How does a binder hold on to a surface made mostly of beta strands, where greasy side chains lie right beside charged ones? Covering the greasy ones is rewarding, but any charge or backbone group stripped of water along the way needs a new partner. That is the problem posed by our target, an ABC transporter ATP-binding protein from Paenibacillaceae.

Here is the target sequence, which may be a single domain of the protein: MPSFGNIPAERAALESTYEGLATVMEQRDVKDPVTGKTRQQPVVVLADEPCALSQSSLLAATQTVAANQISYDAKLFISPDVLIQPGSRITVTQNGMVFQGEQAGQPFRYATHQEIKLREVKNA

And here is our starting binder, a nanobody of 124 residues: EVQLLESGGGEVQPGGSLRLSCAASGFTFSIYVMSWYRQAPGKQREWVSTITSSGTTLYAESVKGRFTISRDNAKNTLYLQMSSLRAEDTAVYYCATPDVSAFRYLSEDSFKYWGQGTLVTVKP

Every structure and binding effect you will meet is computed, and none is measured in a laboratory. Numbering runs sequentially along each chain, with no antibody scheme.

At the outset, the binder's framework meets the target around Met25, Gln41 and Pro42. Its second binding loop, CDR2, rests on the target's Val44 and Ala47 and hydrogen bonds to Asp48. Each step alters the best design so far, which we call the template.

## Step 1: F103R

Looking at F103R, the predicted verdict on binding is favorable. Phe103, in the binder's CDR3, has no lasting contact with the target. Arginine forms a salt bridge with the target's Glu49 and lies against Pro50. A long, positive side chain probably suits this acidic stretch better than an uncharged ring. We carry the change forward.

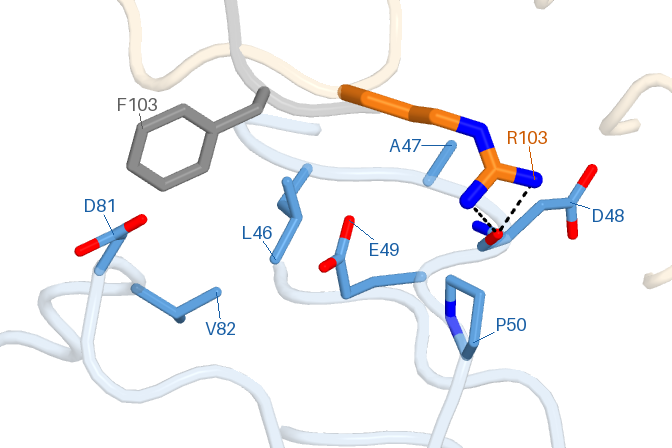
F103R beside target Asp48, Glu49 and Pro50, with the old side chain gray, the new one orange and target residues blue. Dashes in these pictures mark polar contacts in a single prediction; the discussion ignores those that don't recur across predictions.

## Step 2: T50Y and L106Q

If T50Y and L106Q are applied, binding is expected to fall sharply. In the template, Thr50 of CDR2 sits against the target's Val44, while Leu106 of CDR3 only grazes the target's Arg28 and Val45. The variant cannot be placed reliably on the target. A tyrosine may be too bulky for the threonine's space, but this step cannot separate the changes. We keep neither.

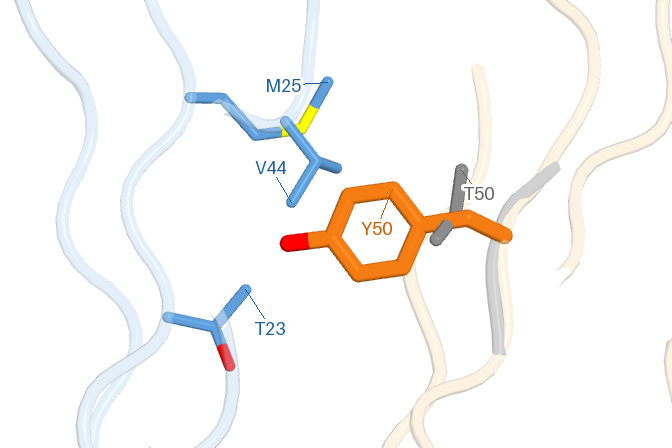
T50Y near target Thr23, Met25 and Val44, with the variant laid onto the template's pose.

## Step 3: I31D and V33L

With I31D and V33L in place, the binder is predicted to outbind the template. Both lie in CDR1. Position 31 makes no steady contact before or after, and position 33 just brushes the target's Ala47 either way.

The differences appear elsewhere. The binder's Arg103 settles against the target's Ala47 and Asp48, and its Leu106 gains a backbone-to-backbone hydrogen bond with the target's Val45. Meanwhile, binder residues Gln44, Leu58 and Phe111 let go of target residues Arg39, Thr91 and Val43, respectively. Perhaps CDR3 seats better, though we cannot credit either change alone. Both join the template.

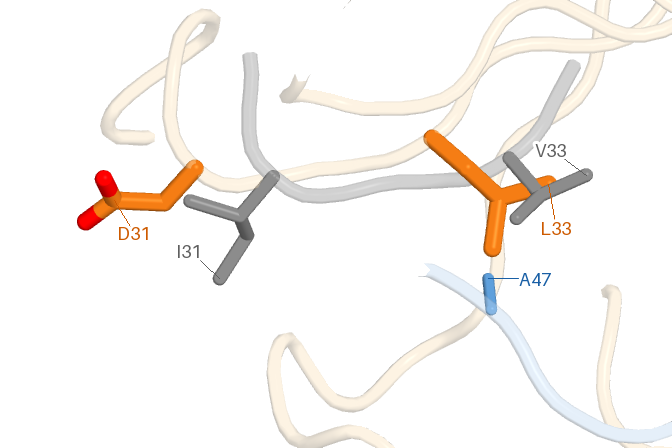
V33L and I31D, shown with target Ala47.

## Step 4: E108D

E108D likely makes the modelled binder neither tighter nor looser than the template. Glu108, in CDR3, leans on the target's Val43. Aspartate keeps the charge but is a carbon shorter and loses that contact, and the binder's Arg103 also slips off the target's Ala47. Those contacts seem to be worth little here. The template keeps Glu108.

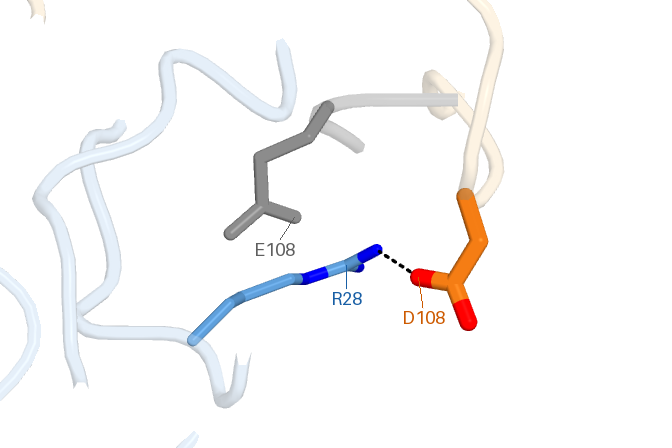
E108D near target Arg28, with the template laid onto the variant's pose.

## Step 5: T52P and R103F

What is modelled here is T52P with R103F, and the pair appears to impair binding severely. Thr52 of CDR2 touches the target's Asp48 and hydrogen bonds to it. The binder's Arg103 bonds to the backbone of that aspartate and pairs with neighboring Glu49. Proline has no hydroxyl and constrains the loop, while phenylalanine undoes our first gain. No convincing complex emerges, and either change could contribute. The template stands.

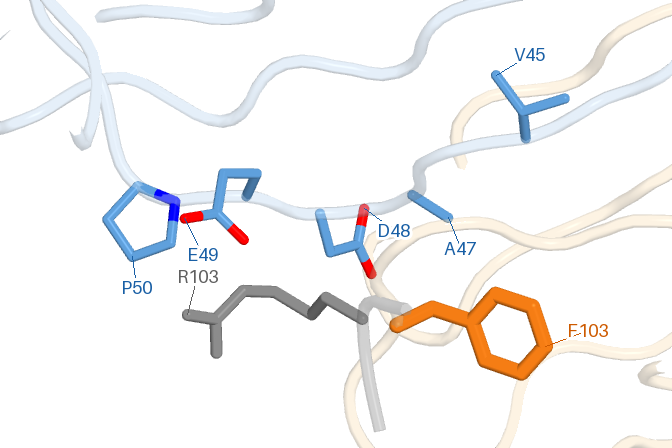
R103F beside target Ala47, Asp48, Glu49 and Pro50.

## Step 6: L58N

For L58N, the computed verdict is strongly unfavorable. Leu58, in CDR2, covers the target's Thr23 and Met25. Asparagine is similar in size but polar, and the variant finds no dependable binding position. I read this as a patch that prefers hydrocarbon to an amide, which is costly to take out of water. Leu58 stays.

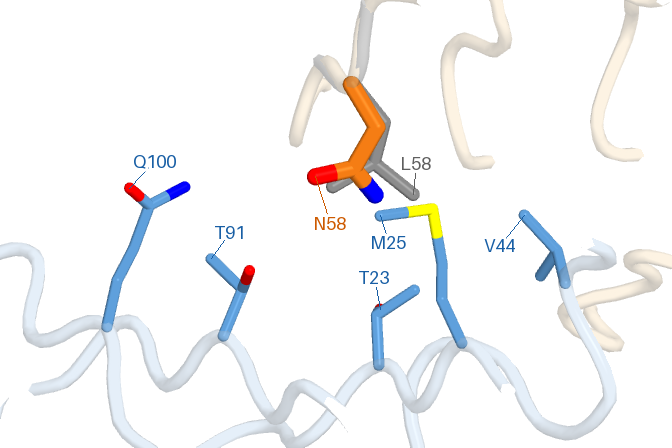
L58N near target Thr23, Met25 and Thr91, with the variant laid onto the template's pose.

## Step 7: T52R

If we apply T52R, predicted binding drops steeply. You might expect an arginine on the binder to welcome the target's Asp48. But Thr52 already hydrogen bonds to that aspartate at close range, and with arginine the placement of the binder becomes uncertain. Probably the long side chain does not fit where the small hydroxyl does. We keep threonine.

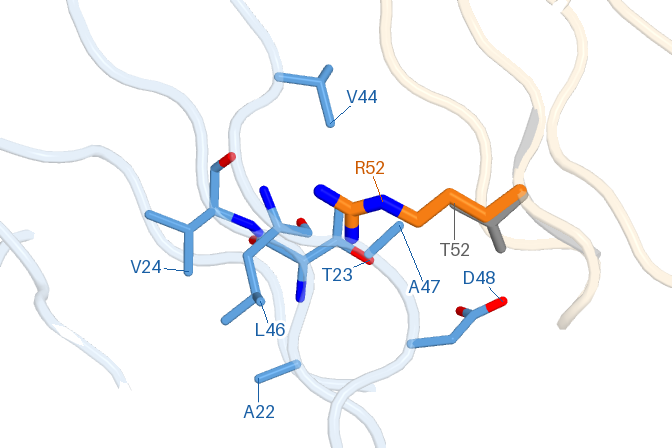
T52R among target Thr23, Ala47 and Asp48, with the variant superimposed on the template's pose.

## Step 8: Y105F and L106R

With Y105F and L106R in place, the binder is predicted to fall far short of the template. In CDR3, Tyr105 skims the target's Val45 and the stretch from Asp81 to Leu83. The binder's Leu106 lies on the target's Val44 and Val45, bonding to the latter's backbone. One change removes a hydroxyl, and the other brings a charge toward greasy valines. Without a trustworthy structure, or either change alone, we cannot divide the blame. Neither is kept.

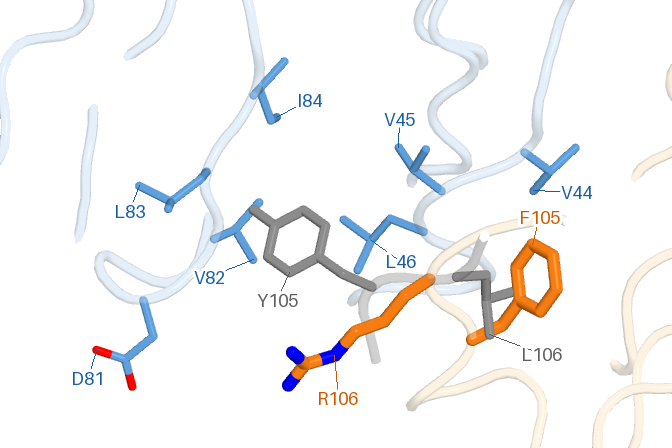
Y105F and L106R near target Val44, Val45 and Val82, with the variant laid onto the template's pose.

## Step 9: L33N

L33N is expected to make a much looser binder than the template. Leu33, in CDR1, makes only glancing contact with the target's Ala47. Asparagine does the same and also brushes Asp48, while the binder's Arg103 loses its hold on Ala47. These small shifts do not explain so large a loss. A nonpolar residue here may support the binder's own loops, but that is conjecture. Leu33 remains.

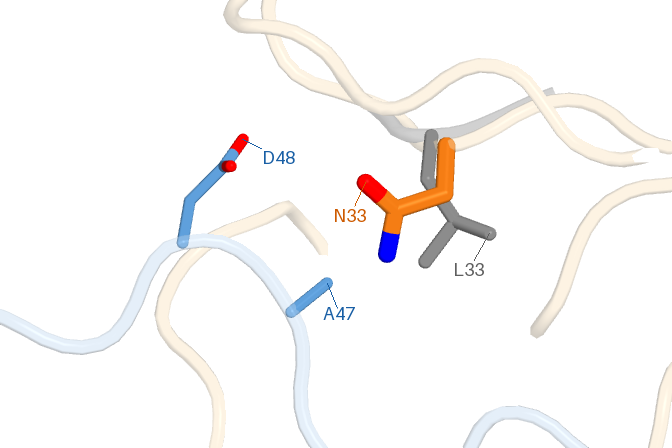
L33N beside target Ala47 and Asp48.

## Step 10: L106Q

Now we model L106Q alone, and it appears to leave binding about where it was. The binder's Leu106 has close contact with the target's Val44 and Val45 and a backbone bond to Val45. Glutamine merely grazes the target's Arg28, Val43 and Val45, and binder Arg103 again leaves target Ala47. The contacts do not tell us why this costs so little. The result does point toward T50Y as the trouble in step 2, although the template differed then. We stay with leucine.

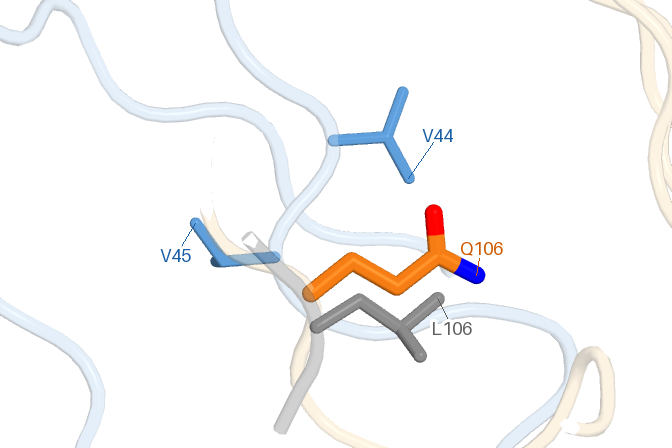
L106Q beside target Val44 and Val45.

## Step 11: T52D and S53E

Looking at T52D with S53E, the predicted verdict is heavily unfavorable. The binder's Thr52 and Ser53 both hydrogen bond to the target's Asp48. The changes replace their hydroxyls with carboxylates, and no well-defined complex results. Repulsion from the aspartate is the natural inference, though each change's share is unknown. The template is unchanged.

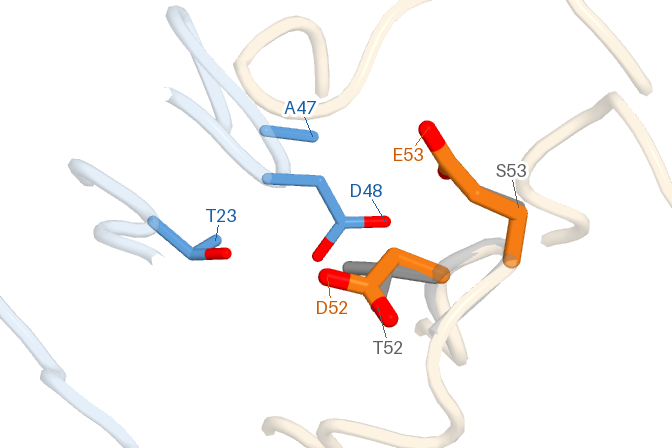
T52D and S53E near target Thr23, Ala47 and Asp48, with the variant overlaid on the template's pose.

## Step 12: S53K, V100L and L106Y

If S53K, V100L and L106Y are applied together, binding is predicted to go up. In CDR2, Lys53 gives up serine's side-chain hydrogen bond to the target's Asp48 but keeps the backbone one, and its charge may suit this acidic neighborhood. In CDR3, position 100 has no steady contact as valine or leucine. Tyr106 preserves leucine's contacts with the target's Val44 and Val45, backbone bond included.

Elsewhere, the binder's Thr56 comes to rest on the target's Thr91 and Thr93, and its Arg104 gains a backbone-to-backbone bond with the target's Ala47. In exchange, binder Thr52 stops pressing on target Asp48, as does binder Arg103 on both Ala47 and Asp48. The gain belongs to the set, and all three changes enter the template.

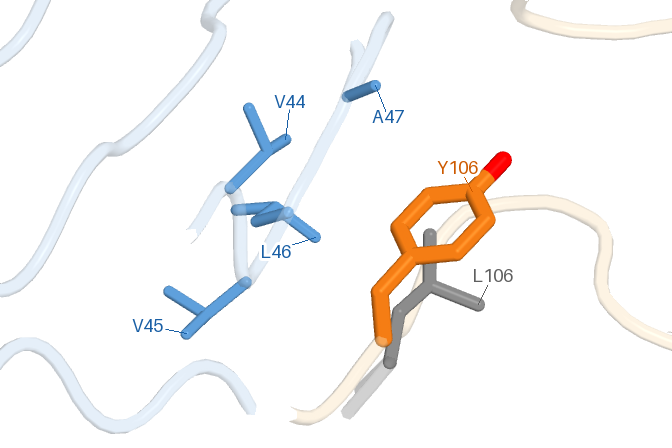
L106Y beside target Val44, Val45, Leu46 and Ala47.

## Step 13: T52K

With T52K in place, the modelled binder underperforms the template by a wide margin. Its Thr52 now sits against the target's Ala47 and still hydrogen bonds to Asp48. Lysine, like arginine before it, yields no reliable bound arrangement. Again, opposite charge seems a poor substitute for a compact hydrogen bond donor. Thr52 stays.

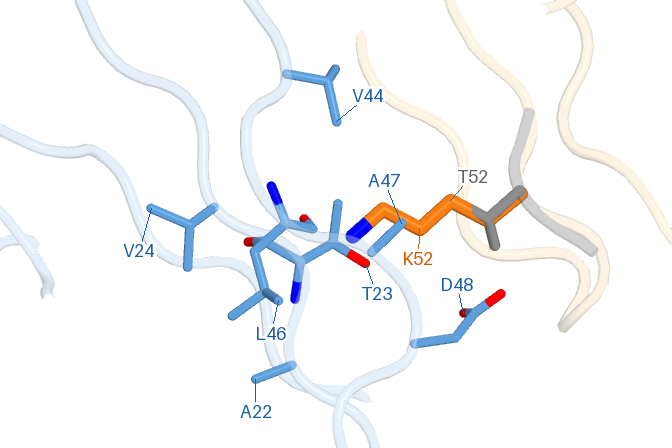
T52K among target Thr23, Ala47 and Asp48, with the variant laid onto the template's pose.

## Step 14: T56N and R104T

T56N with R104T is predicted to give a far looser binder. Thr56 of CDR2 lies against the target's Thr91 and Thr93. Arg104 of CDR3 bonds to the backbone of the target's Ala47 and runs alongside Glu49, forming a salt bridge. Threonine lacks the reach and charge for that bridge, and asparagine may fit less snugly at 56. The variant's position on the target is unresolved, so both explanations remain open. We take neither change.

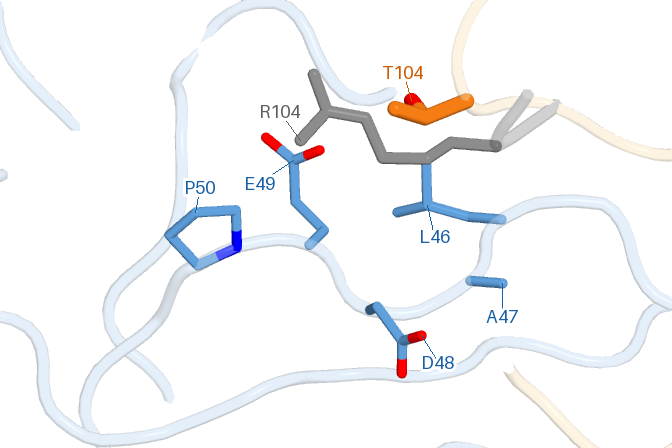
R104T beside target Leu46, Ala47, Asp48 and Glu49.

## Step 15: R104Y

What is modelled this time is R104Y, and it appears to impair binding greatly. The binder's new tyrosine does find nonpolar partners, the target's Leu46 and Val82. But it forfeits arginine's salt bridge to Glu49 and backbone bond to Ala47. The losses spread: binder Tyr106 parts from target Val44 and loses its backbone bond to Val45, and binder Thr56 leaves target Thr93. Arg104 seems to help hold CDR3 along the strand, and we keep it.

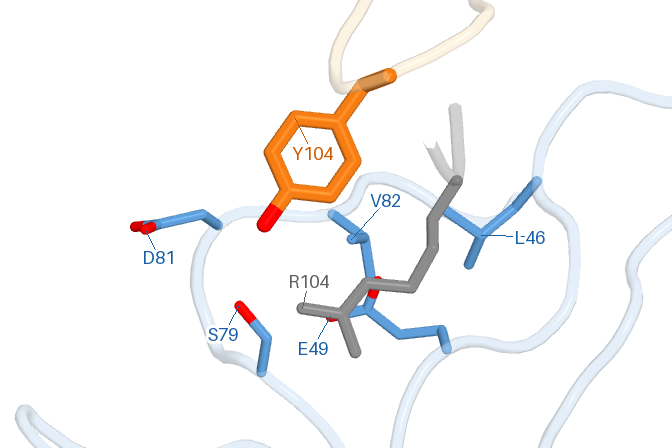
R104Y near target Leu46, Glu49 and Val82, with the template laid onto the variant's pose.

## Step 16: Y106L

Looking at Y106L, the computed verdict is unfavorable. Either binder residue lies on the target's Val44 and Val45 and makes the same backbone bond, so we look to the neighbors. With leucine, binder Arg104 loses its backbone bond to target Ala47 and approaches the like charge of target Arg11. It also touches target Leu46, which binder Tyr105 leaves, while binder Thr52 regains its packing against target Asp48. Tyrosine thus earns some credit for step 12, possibly by positioning the surrounding loop. Tyr106 stays.

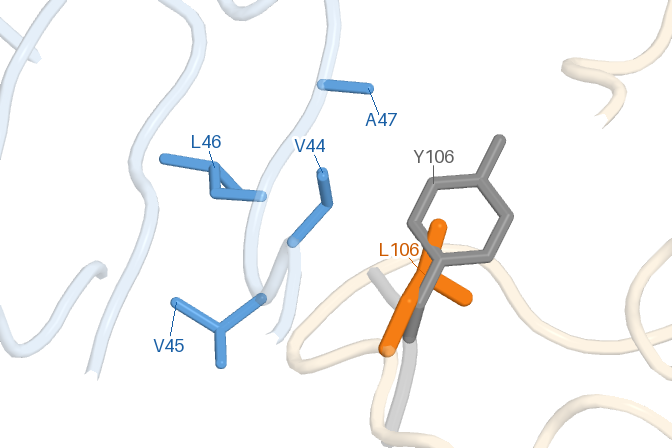
Y106L beside target Val44, Val45, Leu46 and Ala47.

## What this target wants

The best design overall comes from step 12 and carries I31D, V33L, S53K, V100L, F103R and L106Y. It is predicted to bind far better than the start, with moderate confidence in the modelled interface.

Here is its sequence: EVQLLESGGGEVQPGGSLRLSCAASGFTFSDYLMSWYRQAPGKQREWVSTITKSGTTLYAESVKGRFTISRDNAKNTLYLQMSSLRAEDTAVYYCATPDLSARRYYSEDSFKYWGQGTLVTVKP

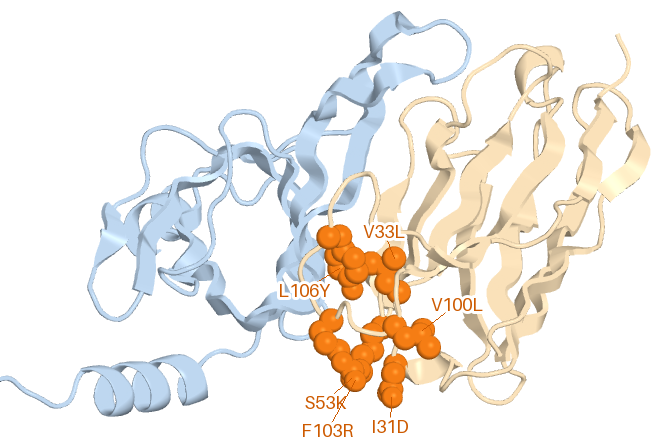
The whole final complex, with the target pale blue, the binder pale orange and side chains that differ from the start as orange spheres.

The predictions favor a binder that follows the target's strand from Gln41 to Glu49. In the framework, Arg45 makes a backbone hydrogen bond to target Gln41, and Trp47 covers target Met25 and Pro42, though neither is varied here. In CDR2, they favor a small Thr52 joining Ser54 and the backbone of residue 53 around target Asp48, a nonpolar Leu58 on target Met25, and probably a compact Thr50 on target Val44.

In CDR3, they favor Arg104 paired with target Glu49, tyrosine over leucine at 106, and backbone bonds to target Val45 and Ala47. Arginine also beats phenylalanine at binder position 103, although it is not among the final design's steady contacts. Binder position 108 accepts either acidic residue.

What the predictions advise against on the binder is a long positive side chain at 52, acids at 52 and 53 together, asparagine in place of leucine at 33 or 58, and trading the charge at 104 for an aromatic ring.